# Mutating a nanobody against ComFB

The target is competence protein ComFB from Bacillales, or possibly one domain of it.

Target sequence: MPIYNVMEEIVKNVLDENIEQLHLSCTCKRCRNDILAISLNKLPPHYIVNKDSSPYIRAAYTADRQGATNILSTVIQAAEIVAKNKRCGN

Starting nanobody, numbered sequentially rather than by an antibody scheme: QVQLQESGGGLVQAGDSLRLSCTTSGSTSRILVVGWFRQAPGEEREFGASITISGETNYADSVKGRFTISRDNAKNTVYLQMNSLKAEDTAVYYCAAAARPSDRTILGSSYWGQGTQVTVSS

The two are predicted to dock like this:
């Protein structure tokens, strides 16, 4: 019986929408996953059991401008950490 | 606190239309999204439709094209217009509201109405 953390999709979308503005030296899958992991560990999770509710929950986070700014700031900080401490071979 | 009250349920014939209302009260300025869910006997509650404070809408595949969600901010009311009703739409319909991101539930909302029965006879 899977449970779903809606924050995973939210954070991934925030990263994808802002990737060009971040001017990362590396955008490989490893670096992107490192950014996602650091970001998710700093944000409160939002677990659901029925994935059918995900559009409703994502809409709440998108509509909250203050919350959206906090999530973006978290992603930016994670991207800076990864840029200084790359774990990929590039 | 946010209170939600559904109204407009009833008994109708297949093919009929019905409009449900969800009136919100209390701390309504913190509401980010209002949604309609439904639960048939012996089944899990399922998502139907939602509308955000900016007016963005989402629908479950089972109701797309037949149901329309809308809101009247002056009345603190969200409507679910249900057209071309089928026997399978028979359920208790619940409205729900999610407020700022600190509100989390297993079903994805912090506040629920008591529900209104919709029965569609074939």
């Amino acid at each position: 019986m899977p449970i779903y953390n809606v924050m995973e999709e939210i954070v991934k979308n925030v990263l994808d929408e802002n990737i060009e503005q971040l001017h990362l030296s590396c955008t490989c899958k490893r670096c992107r996953n490192d950014i996602l992991a650091i970001s998710l560990n700093k944000l409160p999770p939002h677990y659901i059991v029925n994935k059918d509710s995900s559009p409703y929950i994502r809409a709440a986070y998108t509509a909250d401008r203050q919350g959206a700014t906090n999530i973006l700031s978290t992603v930016i900080q994670a991207a800076e950490i990864v840029a200084k401490n790359k774990r990929c071979g590039n | 606190q946010v209170q939600l009250q559904e109204s407009g349920g009833g008994l109708v014939q297949a093919g009929d239309s019905l409009r449900l209302s969800c009136t919100t009260s209390g701390s309504t300025s913190r509401i980010l999204v209002v949604g309609w869910f439904r639960q048939a006997p012996g089944e899990e509650r399922e998502f139907g439709a939602s509308i955000t404070i900016s007016g963005e809408t989402n629908y479950a595949d089972s109701v797309k094209g037949r149901f329309t969600i809308s809101r009247d901010n002056a009345k603190n009311t969200v409507y679910l217009q249900m057209n071309s009703l089928k026997a399978e739409d028979t359920a208790v319909y619940y409205c729900a509201a999610a407020a700022r991101p600190s509100d989390r539930t297993i079903l994805g909302s912090s506040y629920w109405g008591q529900g209104t029965q919709v029965t569609v006879s074939s």

Every structure and every verdict on binding here comes from a prediction, not a measurement.

## Glu56Arg

The nanobody's Glu56, in CDR2, has no steady contact with the target. Carrying Glu56Arg, the modelled complex appears less stable than that of the parent, the best design so far. The variant has no reliable pose, so contacts cannot explain the cost of this charge reversal. Glu56 stays.

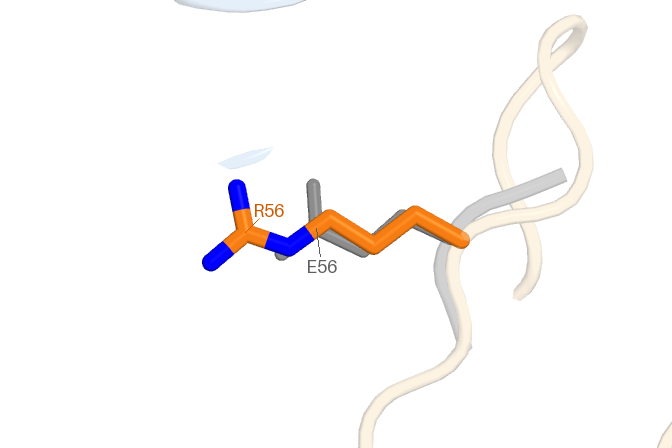
Glu56Arg, with the old side chain gray and the new one orange; target residues, blue in these close-ups, are too distant to appear here. Each close-up shows one of several predicted models, with close polar atoms joined by dashes; the text follows the consensus of the predictions, so the two can differ.

## Ser54Tyr

Ser54, also in CDR2, likewise makes no lasting target contact. Ser54Tyr pushes predicted binding upward and becomes the parent. The tyrosine lies against the target's Ala63 and Arg65 and hydrogen-bonds to Arg65. Its longer reach probably helps, though this comparison does not show that a ring is required.

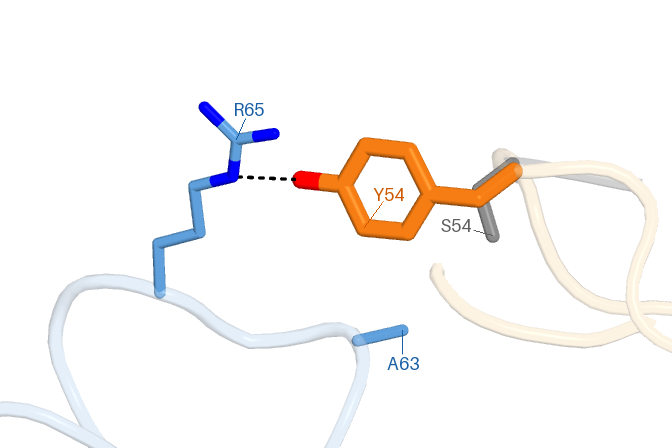
Ser54Tyr with target Ala63 and Arg65.

## Ile53Val

Ile53 in CDR2 only grazes the target's Ala63. The Ile53Val variant comes out about level in predicted affinity, and the parent is kept. Valine grazes the same residue, suggesting that isoleucine's extra carbon contributes little.

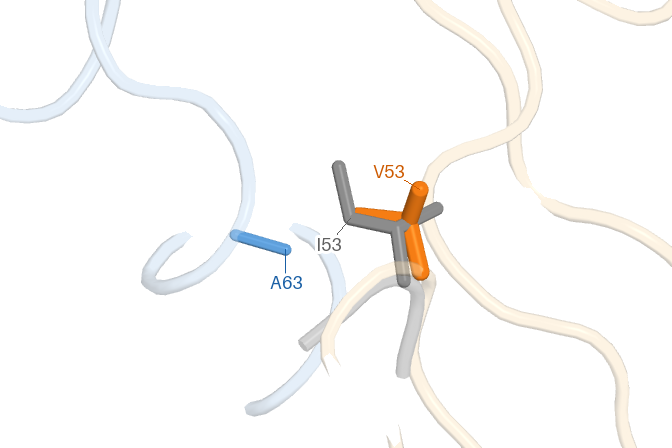
Ile53Val with target Ala63.

## Val33Phe/Ile106Leu

Val33 in CDR1 rests on the target's Tyr56 and Ala60, while Ile106 in CDR3 brushes target Tyr61. With Val33Phe/Ile106Leu, the modelled complex appears far less stable, and both mutations are dropped. No dependable pose emerges. A phenyl ring may crowd the space valine occupied, but its effect cannot be separated from the change in branching at 106.

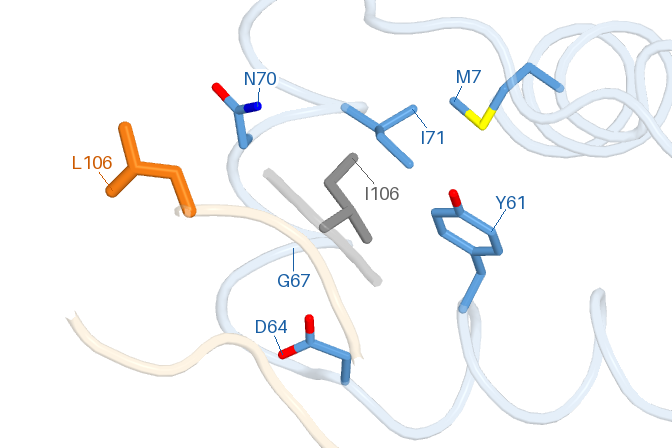
Ile106Leu, laid onto the parent's pose, with target residues including Tyr61, Asn70 and Ile71.

## Ala96Leu

Ala96 in CDR3 lightly touches the target's Tyr56. Ala96Leu sends predicted binding sharply downward, so alanine stays. The model cannot place this variant with confidence. Leucine may be too large here, either for the approaching target ring or for the nanobody's own packing.

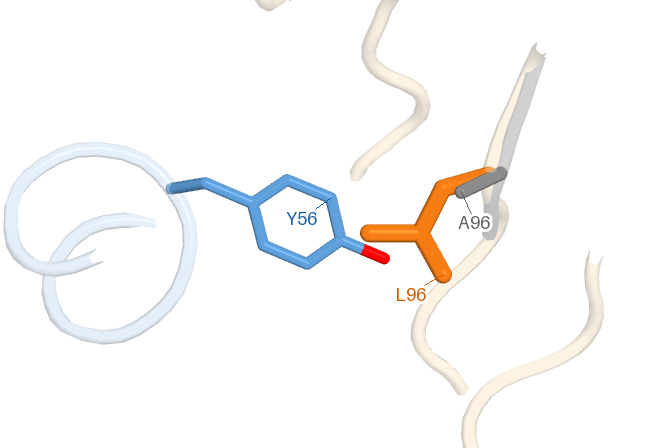
Ala96Leu, laid onto the parent's pose, with target Tyr56.

## Gly108Leu

Gly108 in CDR3 has no side chain and no steady target contact. Gly108Leu brings a large gain in predicted affinity and becomes the parent.

The leucine packs against the target's Ala60 and Tyr61, and its backbone hydrogen-bonds to Tyr61. The surrounding loop adjusts: Leu107 leaves that patch for target Pro44, Ile106 reaches target Asn70, and Arg100 hydrogen-bonds to target Gln66, while Ser110 loses its hydrogen bond to target Tyr56. The likely benefit is a well-fitting hydrophobic side chain on the patch, which frees its neighbour to cover more of the target.

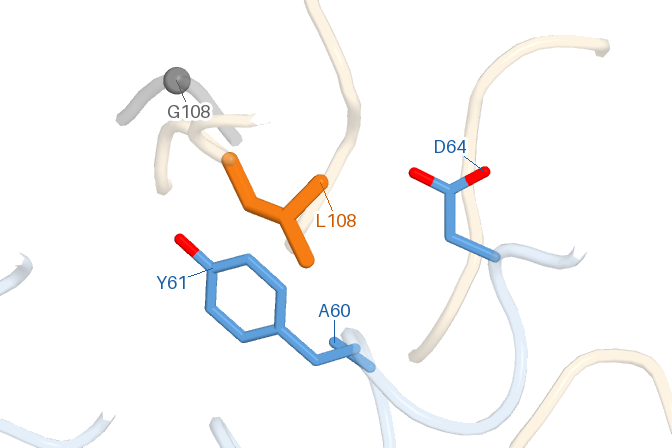
Gly108Leu with target Ala60, Tyr61 and Asp64.

## Leu32Met/Ile106Asn

Leu32 in CDR1 sits against the target's Ala60, Ala63 and Asp64. Ile106 now contacts target Pro44, Asn70 and Ile71. Carrying Leu32Met/Ile106Asn, the modelled complex appears far less stable, and the parent stands.

Methionine keeps leucine's partners, but asparagine only skims target Tyr61, Gly67 and Asn70. The nanobody also loses Leu108's backbone hydrogen bond and framework Phe37's contact with target Ser53. A polar amide is plausibly a poor match for proline and isoleucine, although neither mutation is tested alone.

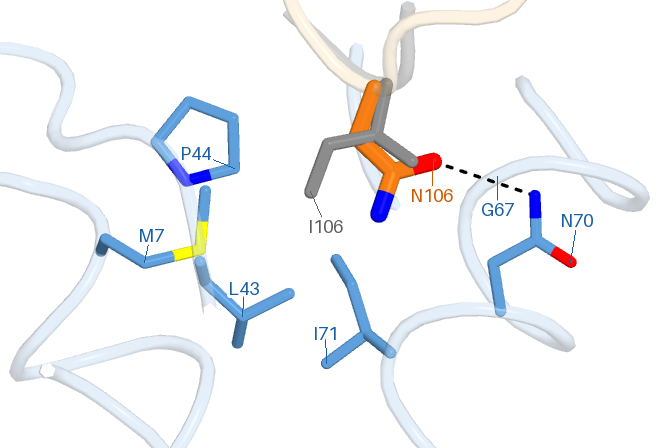
Ile106Asn with target residues including Pro44, Gly67, Asn70 and Ile71.

## Tyr54Asn

The nanobody's Tyr54 contacts target Ala63 and Arg65, with a hydrogen bond to the latter. Tyr54Asn leaves predicted binding about where it was, so tyrosine is retained.

Asparagine merely brushes Ala63. Elsewhere, the nanobody's Ser50 gains contact with target Tyr56, and Leu32 loses target Ala63. The ring and its hydrogen bond therefore seem dispensable in this parent, and they may not fully explain tyrosine's earlier advantage over serine.

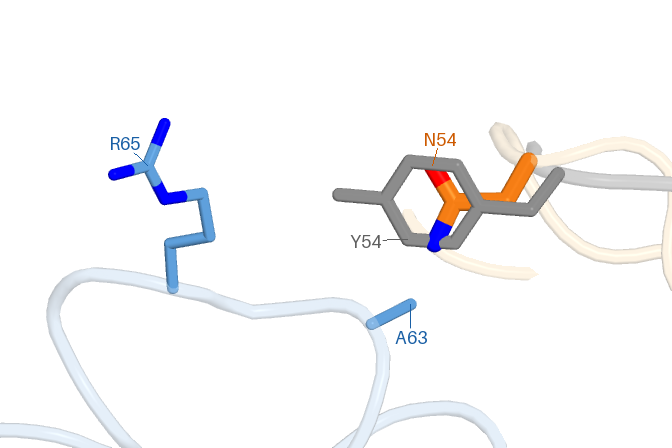
Tyr54Asn with target Ala63 and Arg65.

## Ile106Val

Ile106 lies against the target's Pro44, Asn70 and Ile71. The Ile106Val variant shows a loss in predicted affinity and is set aside. Valine keeps Pro44 and Ile71 but no longer packs against Asn70. The same trimming made little difference at nanobody position 53, but this site seems to use isoleucine's full length.

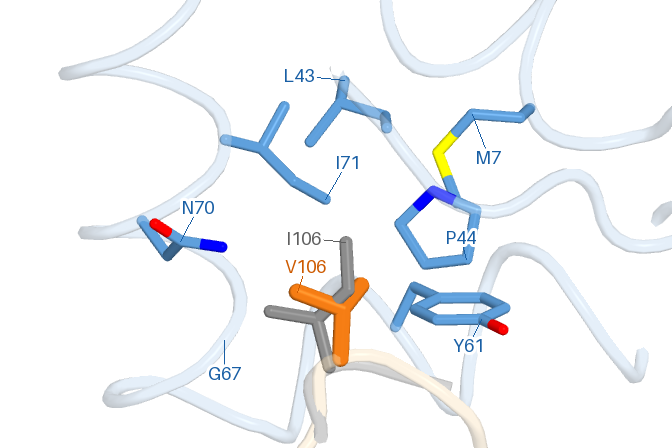
Ile106Val with target residues including Pro44, Asn70 and Ile71.

## Leu32Lys/Arg100Ser

Leu32 covers the target's Ala60, Ala63 and Asp64. Arg100 in CDR3 leans on target Asp64 and Gln66, forming a salt bridge with the first and a hydrogen bond with the second. With Leu32Lys/Arg100Ser, the modelled complex appears less stable, and neither mutation is kept.

Lysine preserves leucine's contacts and takes over the salt bridge, while serine hardly reaches Asp64. Among other shifts, the nanobody's Phe37 and Ala98 lose packing against target Ser53 and Tyr56, respectively. Relocating the positive charge apparently does not replace everything arginine supplies, though lysine may carry a cost of its own.

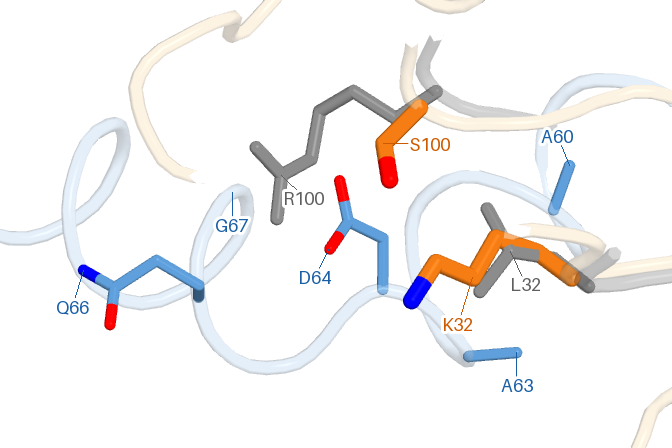
Leu32Lys/Arg100Ser with target residues including Ala60, Ala63, Asp64 and Gln66.

## Ser50Ile/Leu108Ala

Ser50 in CDR2 grazes the target's Tyr56, and Leu108 holds target Ala60 and Tyr61. Ser50Ile/Leu108Ala drives predicted binding steeply downward, leaving the parent in place.

Isoleucine does pack against Tyr56, but framework Phe47 shifts from that ring to target Pro55. Alanine makes only faint contact with target His46, Ala60 and Tyr61, without the backbone hydrogen bond, and Arg100's hydrogen bond to target Gln66 disappears. Shrinking residue 108 is a likely cause, given the earlier comparison with glycine, but isoleucine may contribute.

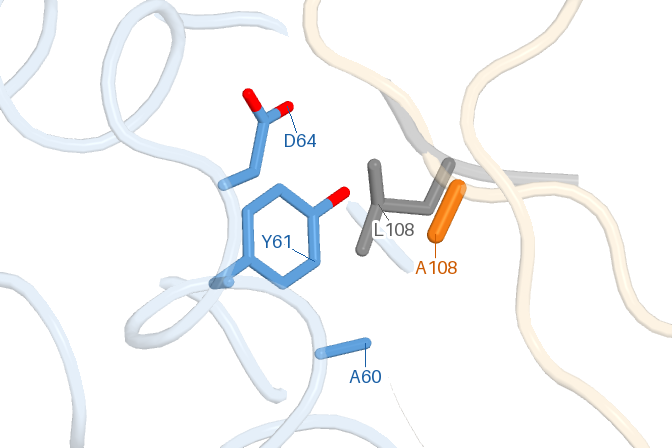
Leu108Ala with target Ala60, Tyr61 and Asp64.

## Val33Ala/Ala98Leu

Val33 contacts the target's Tyr56 and Ala60. Ala98 in CDR3 also rests on Tyr56 and hydrogen-bonds to it through the backbone. Val33Ala/Ala98Leu gives a gain in predicted affinity, and both mutations enter the parent.

Alanine retains valine's partners, while leucine keeps the hydrogen bond and extends its packing to target Ile57 and Ala60. The nanobody's Phe47 and Ser50 gain contacts with target Ser53 and Tyr56, respectively, although Ala97 loses a backbone hydrogen bond and Arg100 some packing. Shrinking one side chain may make room for the other to grow across this hydrophobic surface, so the credit belongs to the pair.

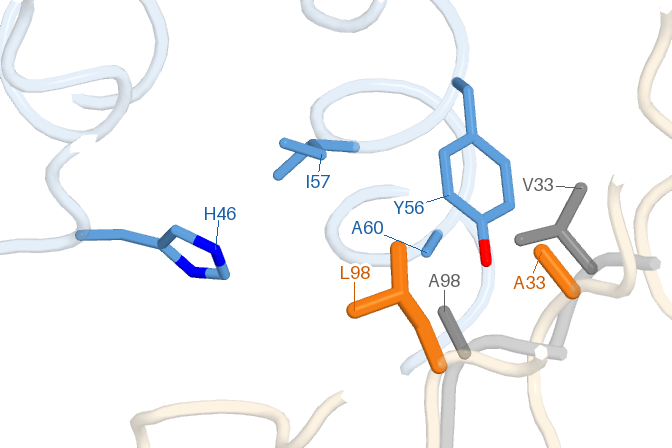
Val33Ala/Ala98Leu with target His46, Tyr56, Ile57 and Ala60.

## Leu107Pro

Leu107 in CDR3 lies against Pro44 and His46 in a target loop. Carrying Leu107Pro, the modelled complex appears less stable, so leucine remains. Proline keeps only Pro44, and the neighbouring Ile106 trades target Asn70 for Tyr61. Ala97 regains its backbone hydrogen bond to target Tyr56, but this probably cannot offset proline's shorter reach and constrained backbone.

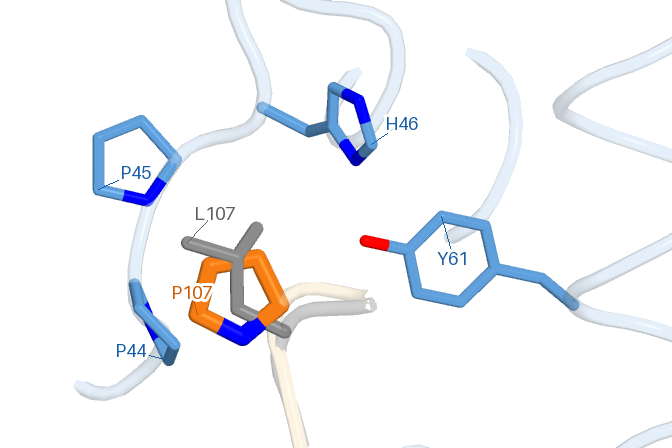
Leu107Pro with target Pro44, Pro45, His46 and Tyr61.

## Asn58Arg

Asn58 in CDR2 rests against the target's Pro55. Asn58Arg moves predicted binding essentially nowhere, and the parent is unchanged. Arginine touches the same proline, while the nanobody's Phe47 loses target Ser53. The new charge finds no salt-bridge partner, which may be why it adds nothing.

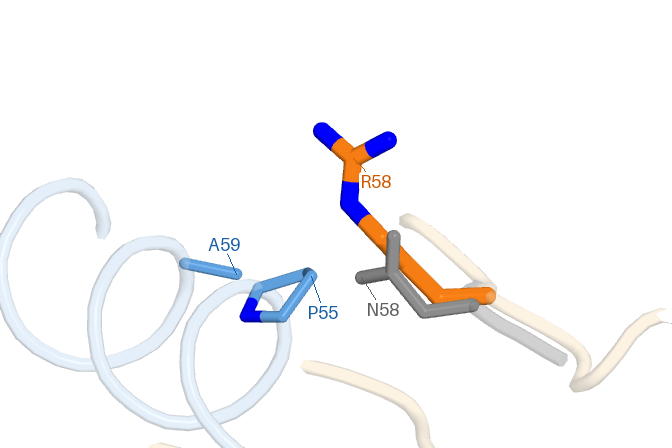
Asn58Arg with target Pro55 and Ala59.

## Leu108Tyr

Leu108 packs against the target's Ala60 and Tyr61, with its backbone hydrogen-bonded to Tyr61. The Leu108Tyr variant suffers a large loss in predicted affinity and is discarded.

Tyrosine still covers both residues and adds packing and a hydrogen bond with target Asp64, but the backbone bond to Tyr61 is gone. Despite some gains elsewhere, the nanobody's Ala33, Phe47 and Arg100 all lose packing contacts. The larger, rigid ring probably disturbs the fit, so a new hydrogen bond need not mean a better interface.

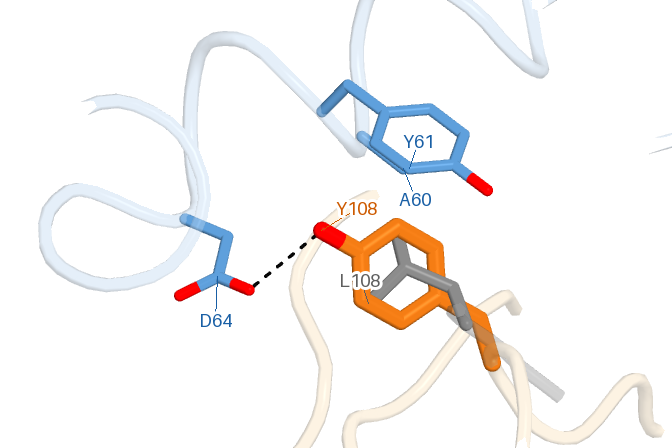
Leu108Tyr with target Ala60, Tyr61 and Asp64.

## Leu32Met/Gly35Leu

In CDR1, Leu32 contacts the target's Ala60, Ala63 and Asp64, and Gly35 just brushes target Tyr56. With Leu32Met/Gly35Leu, the modelled complex appears far less stable, and the parent stays. No trustworthy pose is found. Methionine kept leucine's contacts in an earlier design, so crowding at position 35 is the likelier cause, though neither mutation is isolated.

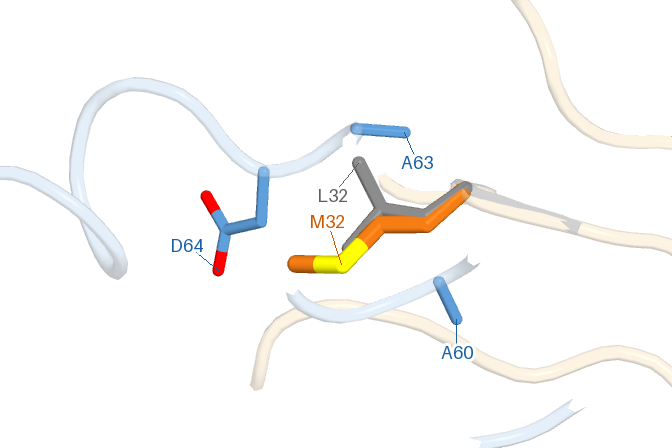
Leu32Met, laid onto the parent's pose, with target Ala60, Ala63 and Asp64.

## The resulting nanobody

The best design carries Val33Ala/Ser54Tyr/Ala98Leu/Gly108Leu. It has a confidently modelled interface and is predicted to bind far better than the starting nanobody.

Final sequence: QVQLQESGGGLVQAGDSLRLSCTTSGSTSRILAVGWFRQAPGEEREFGASITIYGETNYADSVKGRFTISRDNAKNTVYLQMNSLKAEDTAVYYCAALARPSDRTILLSSYWGQGTQVTVSS

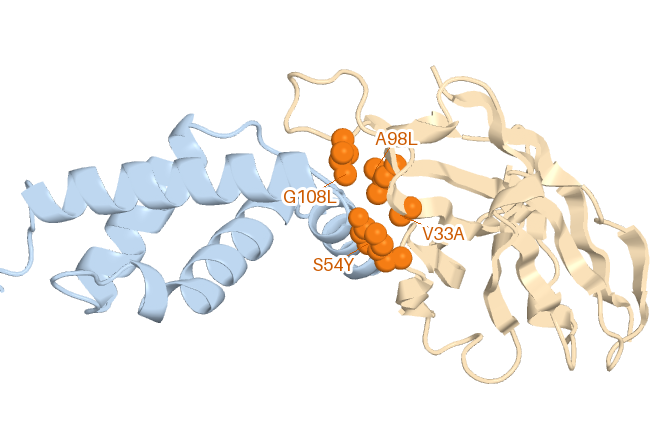
The whole final complex, with the target pale blue, the nanobody pale orange and the side chains that differ from the start as orange spheres.

## What ComFB wants from a binder

The predictions favor closely fitted hydrophobic side chains along the target's helical surface at Tyr56, Ile57, Ala60 and Tyr61. The nanobody's Ala33 and Leu98, together with framework Phe37 and Phe47, surround Tyr56, while Leu32 and Leu108 cover Ala60. At position 108, leucine does far better than either glycine or tyrosine. Backbone hydrogen bonds from residues 98 and 108 accompany this packing.

Further along CDR3, the models favor isoleucine at 106, against target Pro44, Asn70 and Ile71, and leucine at 107, against target Pro44 and His46. Arg100 supplies a positive charge for target Asp64. CDR2 is more tolerant at positions 53, 54 and 58, although tyrosine is favored over serine at 54.

The predictions argue against shortening 106, placing proline at 107 or swapping the nanobody's Glu56 for arginine. They also discourage bulk at 96, and possibly at 33, 35 and 50, where larger residues are tried only in pairs. All of these small residues border target Tyr56, where the favored design grows one side chain while shrinking another.